# Mutating an antibody Fv against an Acidobacteriota GGDEF domain-containing protein

The target is a GGDEF domain-containing protein from an Acidobacteriota bacterium.

Target sequence: MLHESSERSCAIALQGRFGHAYTEDAFRYLLALERNRSARSGRAFLLLLVDLKEHTGIGVRIDPAAAAKIFSRLWGCLRETDSIGWYREERVAAALLPHVADPPRPDLCRRIRQRAGAALVDALPSPASQLLYVRVYQLQPRVKS

Starting Fv, numbered sequentially along each chain: VH: QVQLVQSGGGLVKPGGSLRLSCAASGFTSSNFMISWIRQAPGKGLEWVSDILTVTGDAEYADFVKGRLTISRDNVKNSMYLHMNSLRVEDTAVYYCARKRSAFDVWGQGTLVTVSA VL: EIVMTQSPGTLSLSPGETATLSCRASQMVRAWSLAWYQQRRGQAPRLLIYGGSKRHTDTPDRFRGSGSGTDFILTISRLEPEDFAVYYCQYRNFWSATFGQGTKLEIK

All structures and outcomes here are computed, and none has been tested at the bench.

## The heavy-chain loops and CDR-L3

The first candidate pairs heavy-chain L52F with light-chain F94Y, and predicted binding is far weaker than for the start, which is our working design. Heavy-chain Leu52 in CDR-H2 normally rests against target Gln114. Light-chain Phe94 in CDR-L3 nestles among target Cys77, Leu78, Arg115, Ala116 and Ala119, and its backbone hydrogen bonds to Cys77 and Arg115. The candidate cannot be placed reliably on the target. Both replacements are larger, so crowding is plausible, but either could be responsible.

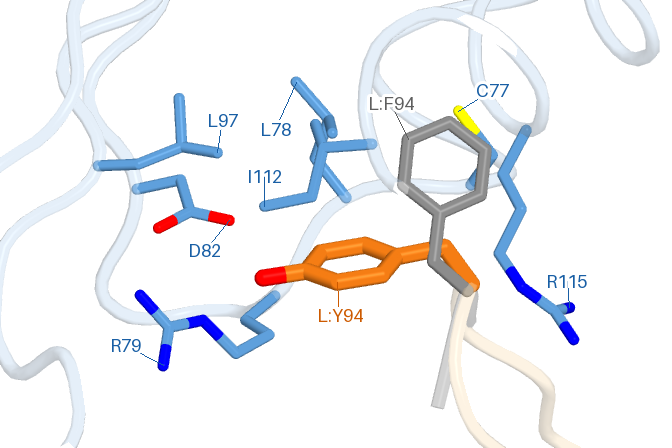
Light-chain F94Y near target Cys77, Leu78 and Arg115, with the old side chain gray, the new one orange and target residues blue. The close-ups each come from a single predicted structure, whose polar contacts are dashed; a bond that most other predictions lack is treated as absent in the text.

Heavy-chain N31V, in CDR-H1, leaves predicted binding about the same and is not kept. Asn31 and Val31 both lean on target Ala118, a simple contact that apparently has no need of an amide.

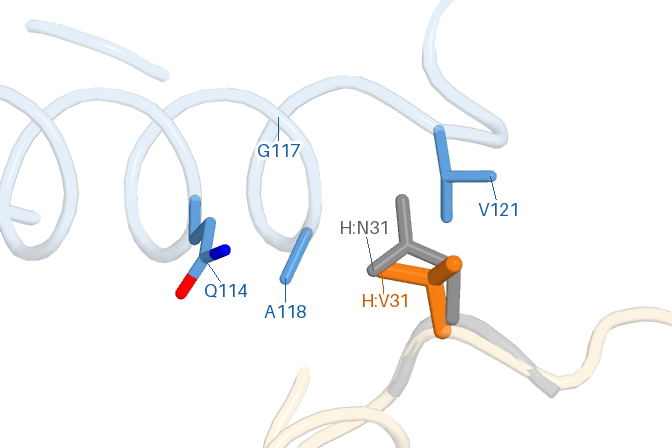
Heavy-chain N31V beside target Gln114, Ala118 and Val121.

With heavy-chain D57H and light-chain N93T, the Fv is predicted to bind far worse. Heavy-chain Asp57 in CDR-H2 forms salt bridges with target Arg111 and Arg115, while light-chain Asn93 in CDR-L3 touches target Cys77. Histidine lacks the negative charge that suits those arginines. That makes it a suspect, though the mutations come together and leave no trustworthy complex to inspect.

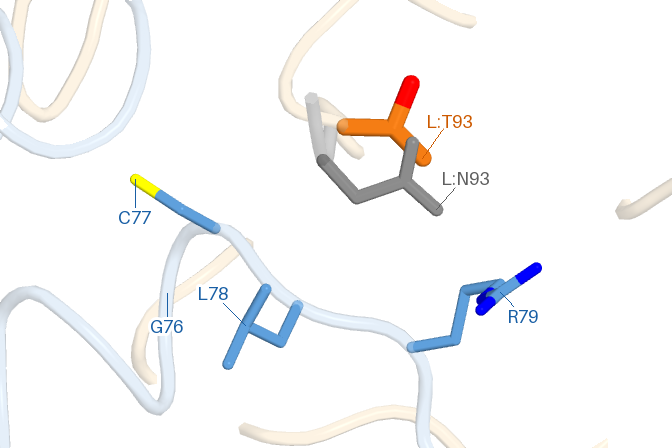
Light-chain N93T laid onto the working design's pose, near target Cys77 and Leu78.

Light-chain N93Q/F94Y also gives far weaker predicted binding. It lengthens the amide beside target Cys77 and adds a hydroxyl to the ring lying against the target's Arg115 helix. Again the binding arrangement is uncertain. Tyr94 recurring in such candidates suggests a poor fit in that mostly nonpolar pocket, but it is never tested alone.

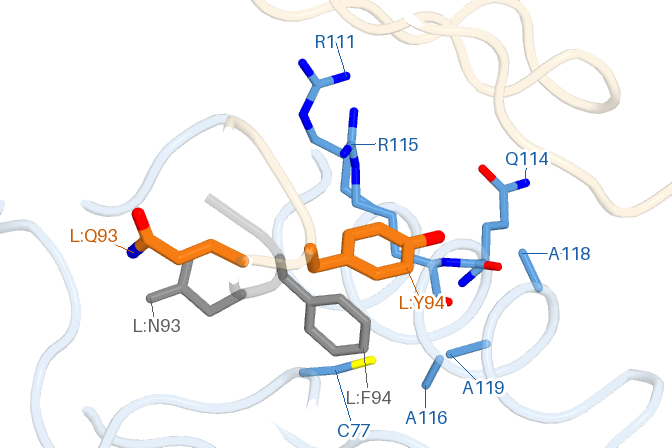
Light-chain N93Q/F94Y overlaid on the working design's pose, with target Cys77, Arg115 and Ala119.

Heavy-chain D57S on its own is predicted to bind worse. The salt bridges from this position to target Arg111 and Arg115 disappear, and serine only grazes target Arg111 and Gln114. Light-chain Tyr91 and Asn93 also lose their packing against target Glu80 and Cys77, respectively. This isolated change supports the inference that the carboxylate matters.

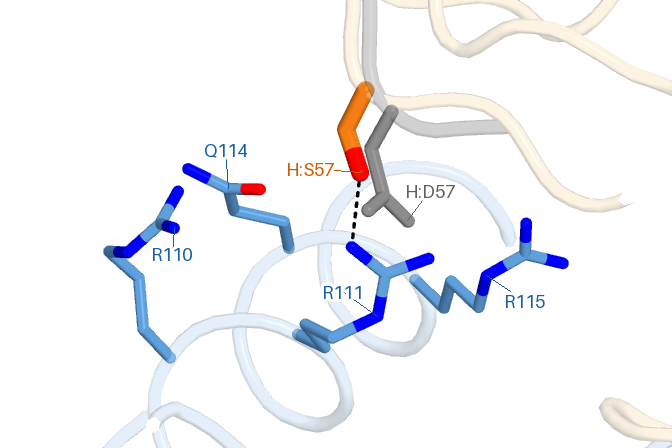
Heavy-chain D57S among target Arg111, Gln114 and Arg115.

## CDR-L1 and the surface around target Trp75

Predicted binding is weaker with light-chain V29I/R30S, in CDR-L1. Val29 packs against target Glu80, whereas Ile29 finds no lasting partner. Arg30 lies against target Trp75 and Glu80, hydrogen bonds to the backbone of Leu78, Arg79 and Asp82, and binds Glu80 through its own backbone. Ser30 retains only the Trp75 contact.

Light-chain Trp95 gains packing on target Arg111 and Arg115, but its neighbors in CDR-L3 lose some. Arginine's reach and hydrogen-bond donors probably suit this target loop better than serine, although Ile29 may contribute too.

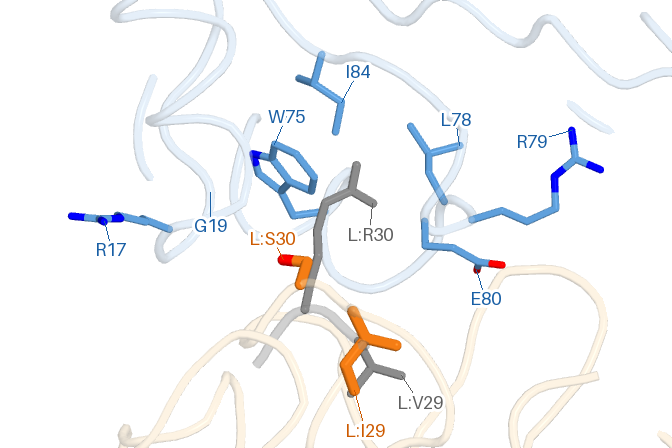
Light-chain V29I/R30S near target Trp75, Leu78, Arg79 and Glu80.

Combining heavy-chain D57G with light-chain S33Y makes predicted binding far weaker, with no dependable placement of the Fv. Glycine removes the charge facing target Arg111 and Arg115. Light-chain Ser33 hydrogen bonds to the backbone of target Trp75 and Gly76, a close approach that may leave little room for tyrosine. Either change could do damage.

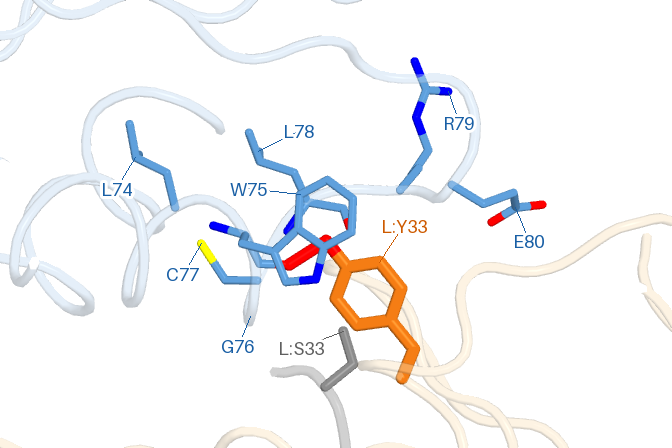
Light-chain S33Y beside target Trp75, Gly76 and Cys77.

Light-chain W32L is predicted to bind far worse. The broad tryptophan ring covers target Gly19, Ser72 and Trp75, while leucine reaches only Trp75. Light-chain Ser33 loses its hydrogen bond to target Trp75, light-chain Phe94 leaves target Ala119, and the salt bridge with target Arg115 passes from heavy-chain Asp57 to Glu59. The interface seems to shift as a whole, which may matter more than the lost ring surface. The starting sequence remains the working design.

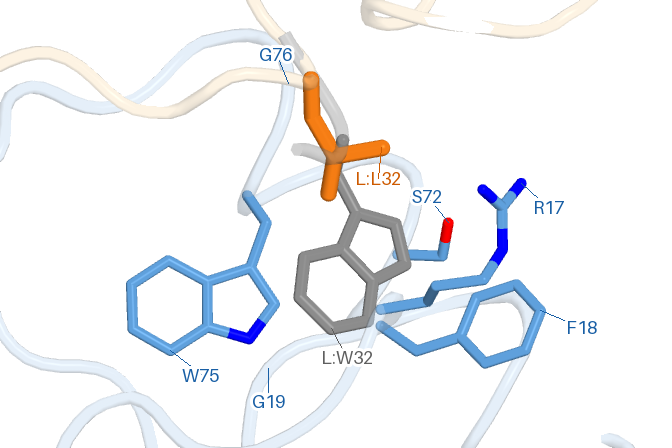
Light-chain W32L with target Gly19, Ser72 and Trp75.

## CDR-H3 and the edges of the interface

Heavy-chain S101Q, in CDR-H3, is predicted to bind better and becomes the working design. Ser101 hardly reaches target Arg73, but Gln101 packs against it and forms a hydrogen bond. The longer side chain presumably bridges the gap, and its amide oxygen is a natural acceptor for arginine.

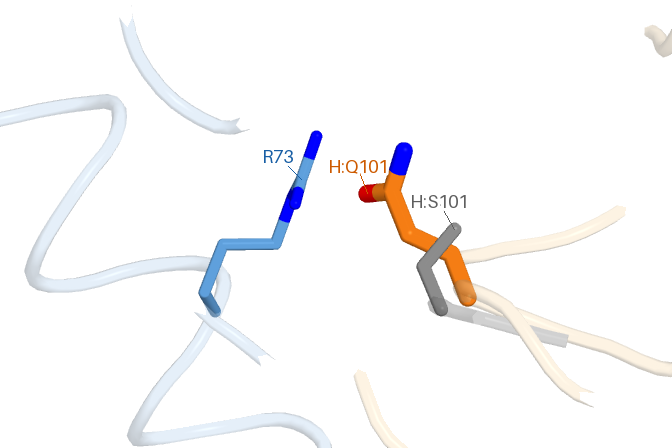
Heavy-chain S101Q next to target Arg73.

Light-chain M28H, in CDR-L1, makes no real difference to predicted binding and is set aside. Methionine's packing against target Phe18 gives way to a histidine hydrogen bond with target Glu80. Meanwhile, light-chain Val29 and Tyr91 lose their contacts with Glu80, so the gain and losses may cancel.

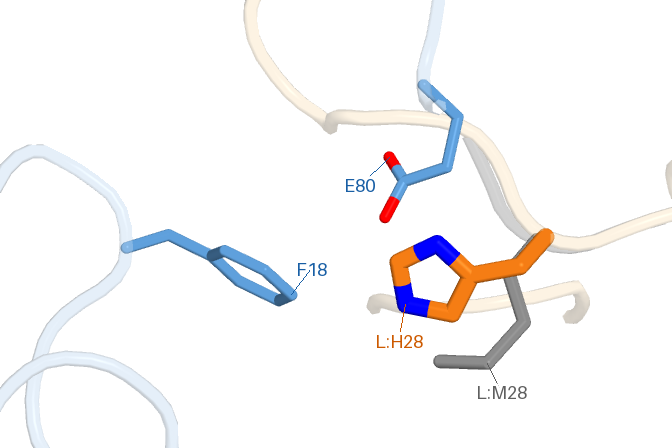
Light-chain M28H with target Phe18 and Glu80.

Predicted binding is also essentially unchanged by heavy-chain R100N, so Arg100 stays. This CDR-H3 arginine forms a salt bridge with target Asp122, while asparagine merely brushes Asp122 and Arg73. The salt bridge evidently adds little in the prediction, perhaps because water competes for the charges.

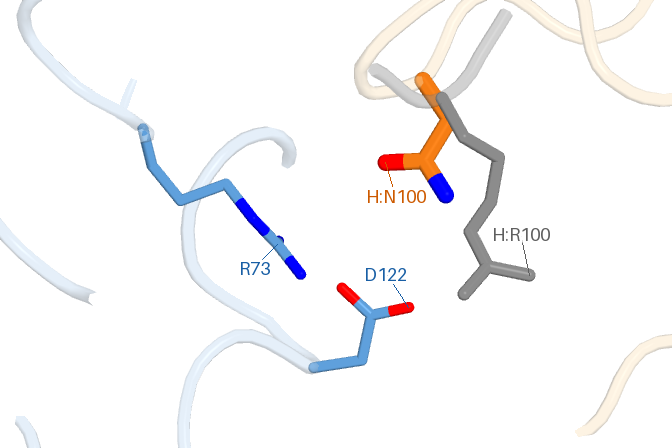
Heavy-chain R100N near target Arg73 and Asp122.

## CDR-L1 and CDR-L3 around target Gly76 and Cys77

Light-chain S33T/R92Q gives stronger predicted binding, and both mutations join the working design. In the preceding model, Ser33 hydrogen bonds to the backbone of target Trp75; Thr33 instead packs against target Gly76. Position 92 in CDR-L3 only skims Gly76 as either arginine or glutamine, and light-chain Asn93 loses its contact with target Cys77.

Threonine's methyl may fit well over the glycine, and removing a positive charge may help near an arginine-rich surface. The contacts do not clearly explain the gain or assign it to either mutation.

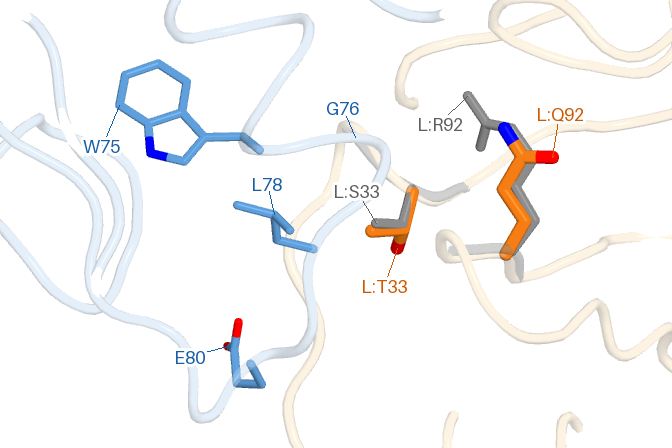
Light-chain S33T/R92Q near target Trp75, Gly76 and Glu80.

Heavy-chain D57H together with light-chain F94W is predicted to bind far worse. The pair removes the carboxylate facing target Arg111 and Arg115 and puts a bulkier ring into the pocket between target Cys77 and Ala116. No convincing complex emerges, so lost charge pairing and crowding both remain possible causes.

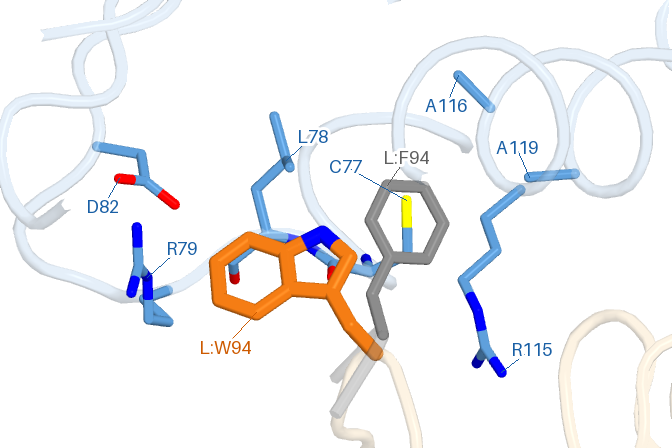
Light-chain F94W superimposed on the working design's pose, with target Cys77, Leu78, Arg115 and Ala116.

With light-chain W32E/F94L, predicted binding is stronger, and the pair is carried forward. Leu94 preserves the backbone hydrogen bonds to target Cys77 and Arg115 and still packs against Cys77, Leu78, Arg115 and Ala116, giving up only Ala119. Glu32 touches target Trp75 but loses Gly19 and Ser72, and heavy-chain Glu59 gains packing against target Arg115.

Leu32 also touched only Trp75, so that reduced footprint cannot alone explain the opposite outcomes. Glutamate may suit the target's positive charges, or Leu94 may seat more comfortably. Neither is isolated, and the working design has also changed since W32L.

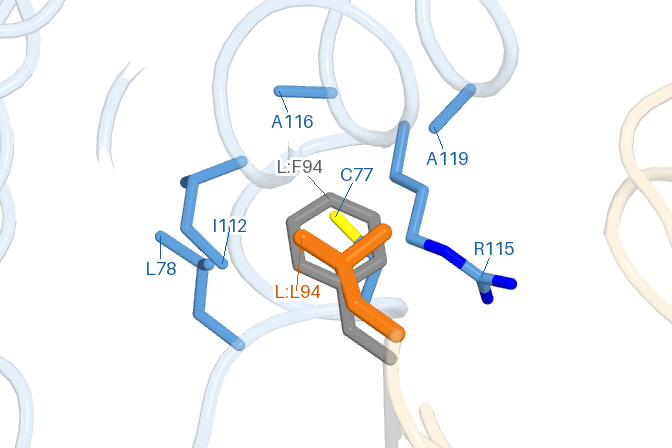
Light-chain F94L among target Cys77, Leu78, Arg115 and Ala116.

## The complete interface

The best design carries heavy-chain S101Q and light-chain W32E/S33T/R92Q/F94L. It is predicted to bind far better than the start, with a confidently modelled interface.

Final sequence: VH: QVQLVQSGGGLVKPGGSLRLSCAASGFTSSNFMISWIRQAPGKGLEWVSDILTVTGDAEYADFVKGRLTISRDNVKNSMYLHMNSLRVEDTAVYYCARKRQAFDVWGQGTLVTVSA VL: EIVMTQSPGTLSLSPGETATLSCRASQMVRAETLAWYQQRRGQAPRLLIYGGSKRHTDTPDRFRGSGSGTDFILTISRLEPEDFAVYYCQYQNLWSATFGQGTKLEIK

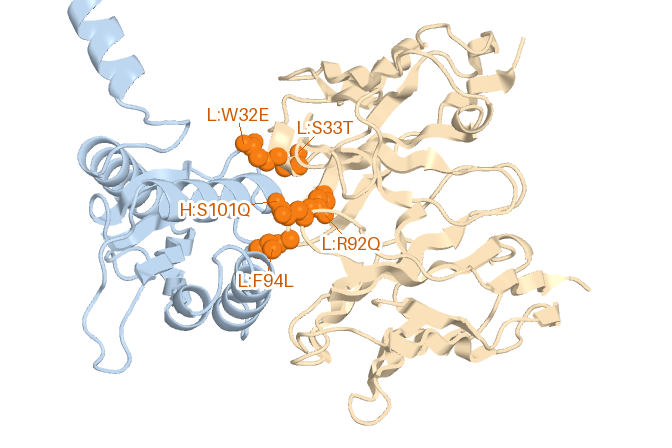
The whole final complex, with the target pale blue, the binder pale orange and side chains that differ from the start as orange spheres.

The predictions favor an acidic CDR-H2 facing the target's arginines. Heavy-chain Asp50, Asp57 and Glu59 together pair with target Arg105, Arg111 and Arg115, with Asp57 the one directly tested. They also favor glutamine at heavy-chain 101, long enough to hydrogen bond with target Arg73. Heavy-chain 31 and 100 tolerate the substitutions tried.

On the light chain, the favored arrangement keeps Arg30 against the backbone of the target's Leu78 to Asp82 loop, a small residue such as threonine at 33, and a moderately sized hydrophobic residue at 94 with its backbone hydrogen bonds intact. Glu32 and Gln92 are supported only alongside their partner mutations.

The predictions argue against removing the charge at heavy-chain 57 or introducing leucine alone at light-chain 32. More tentatively, since these appear only in pairs, avoid serine at light-chain 30 and larger aromatic residues at heavy-chain 52 or light-chain 33 and 94.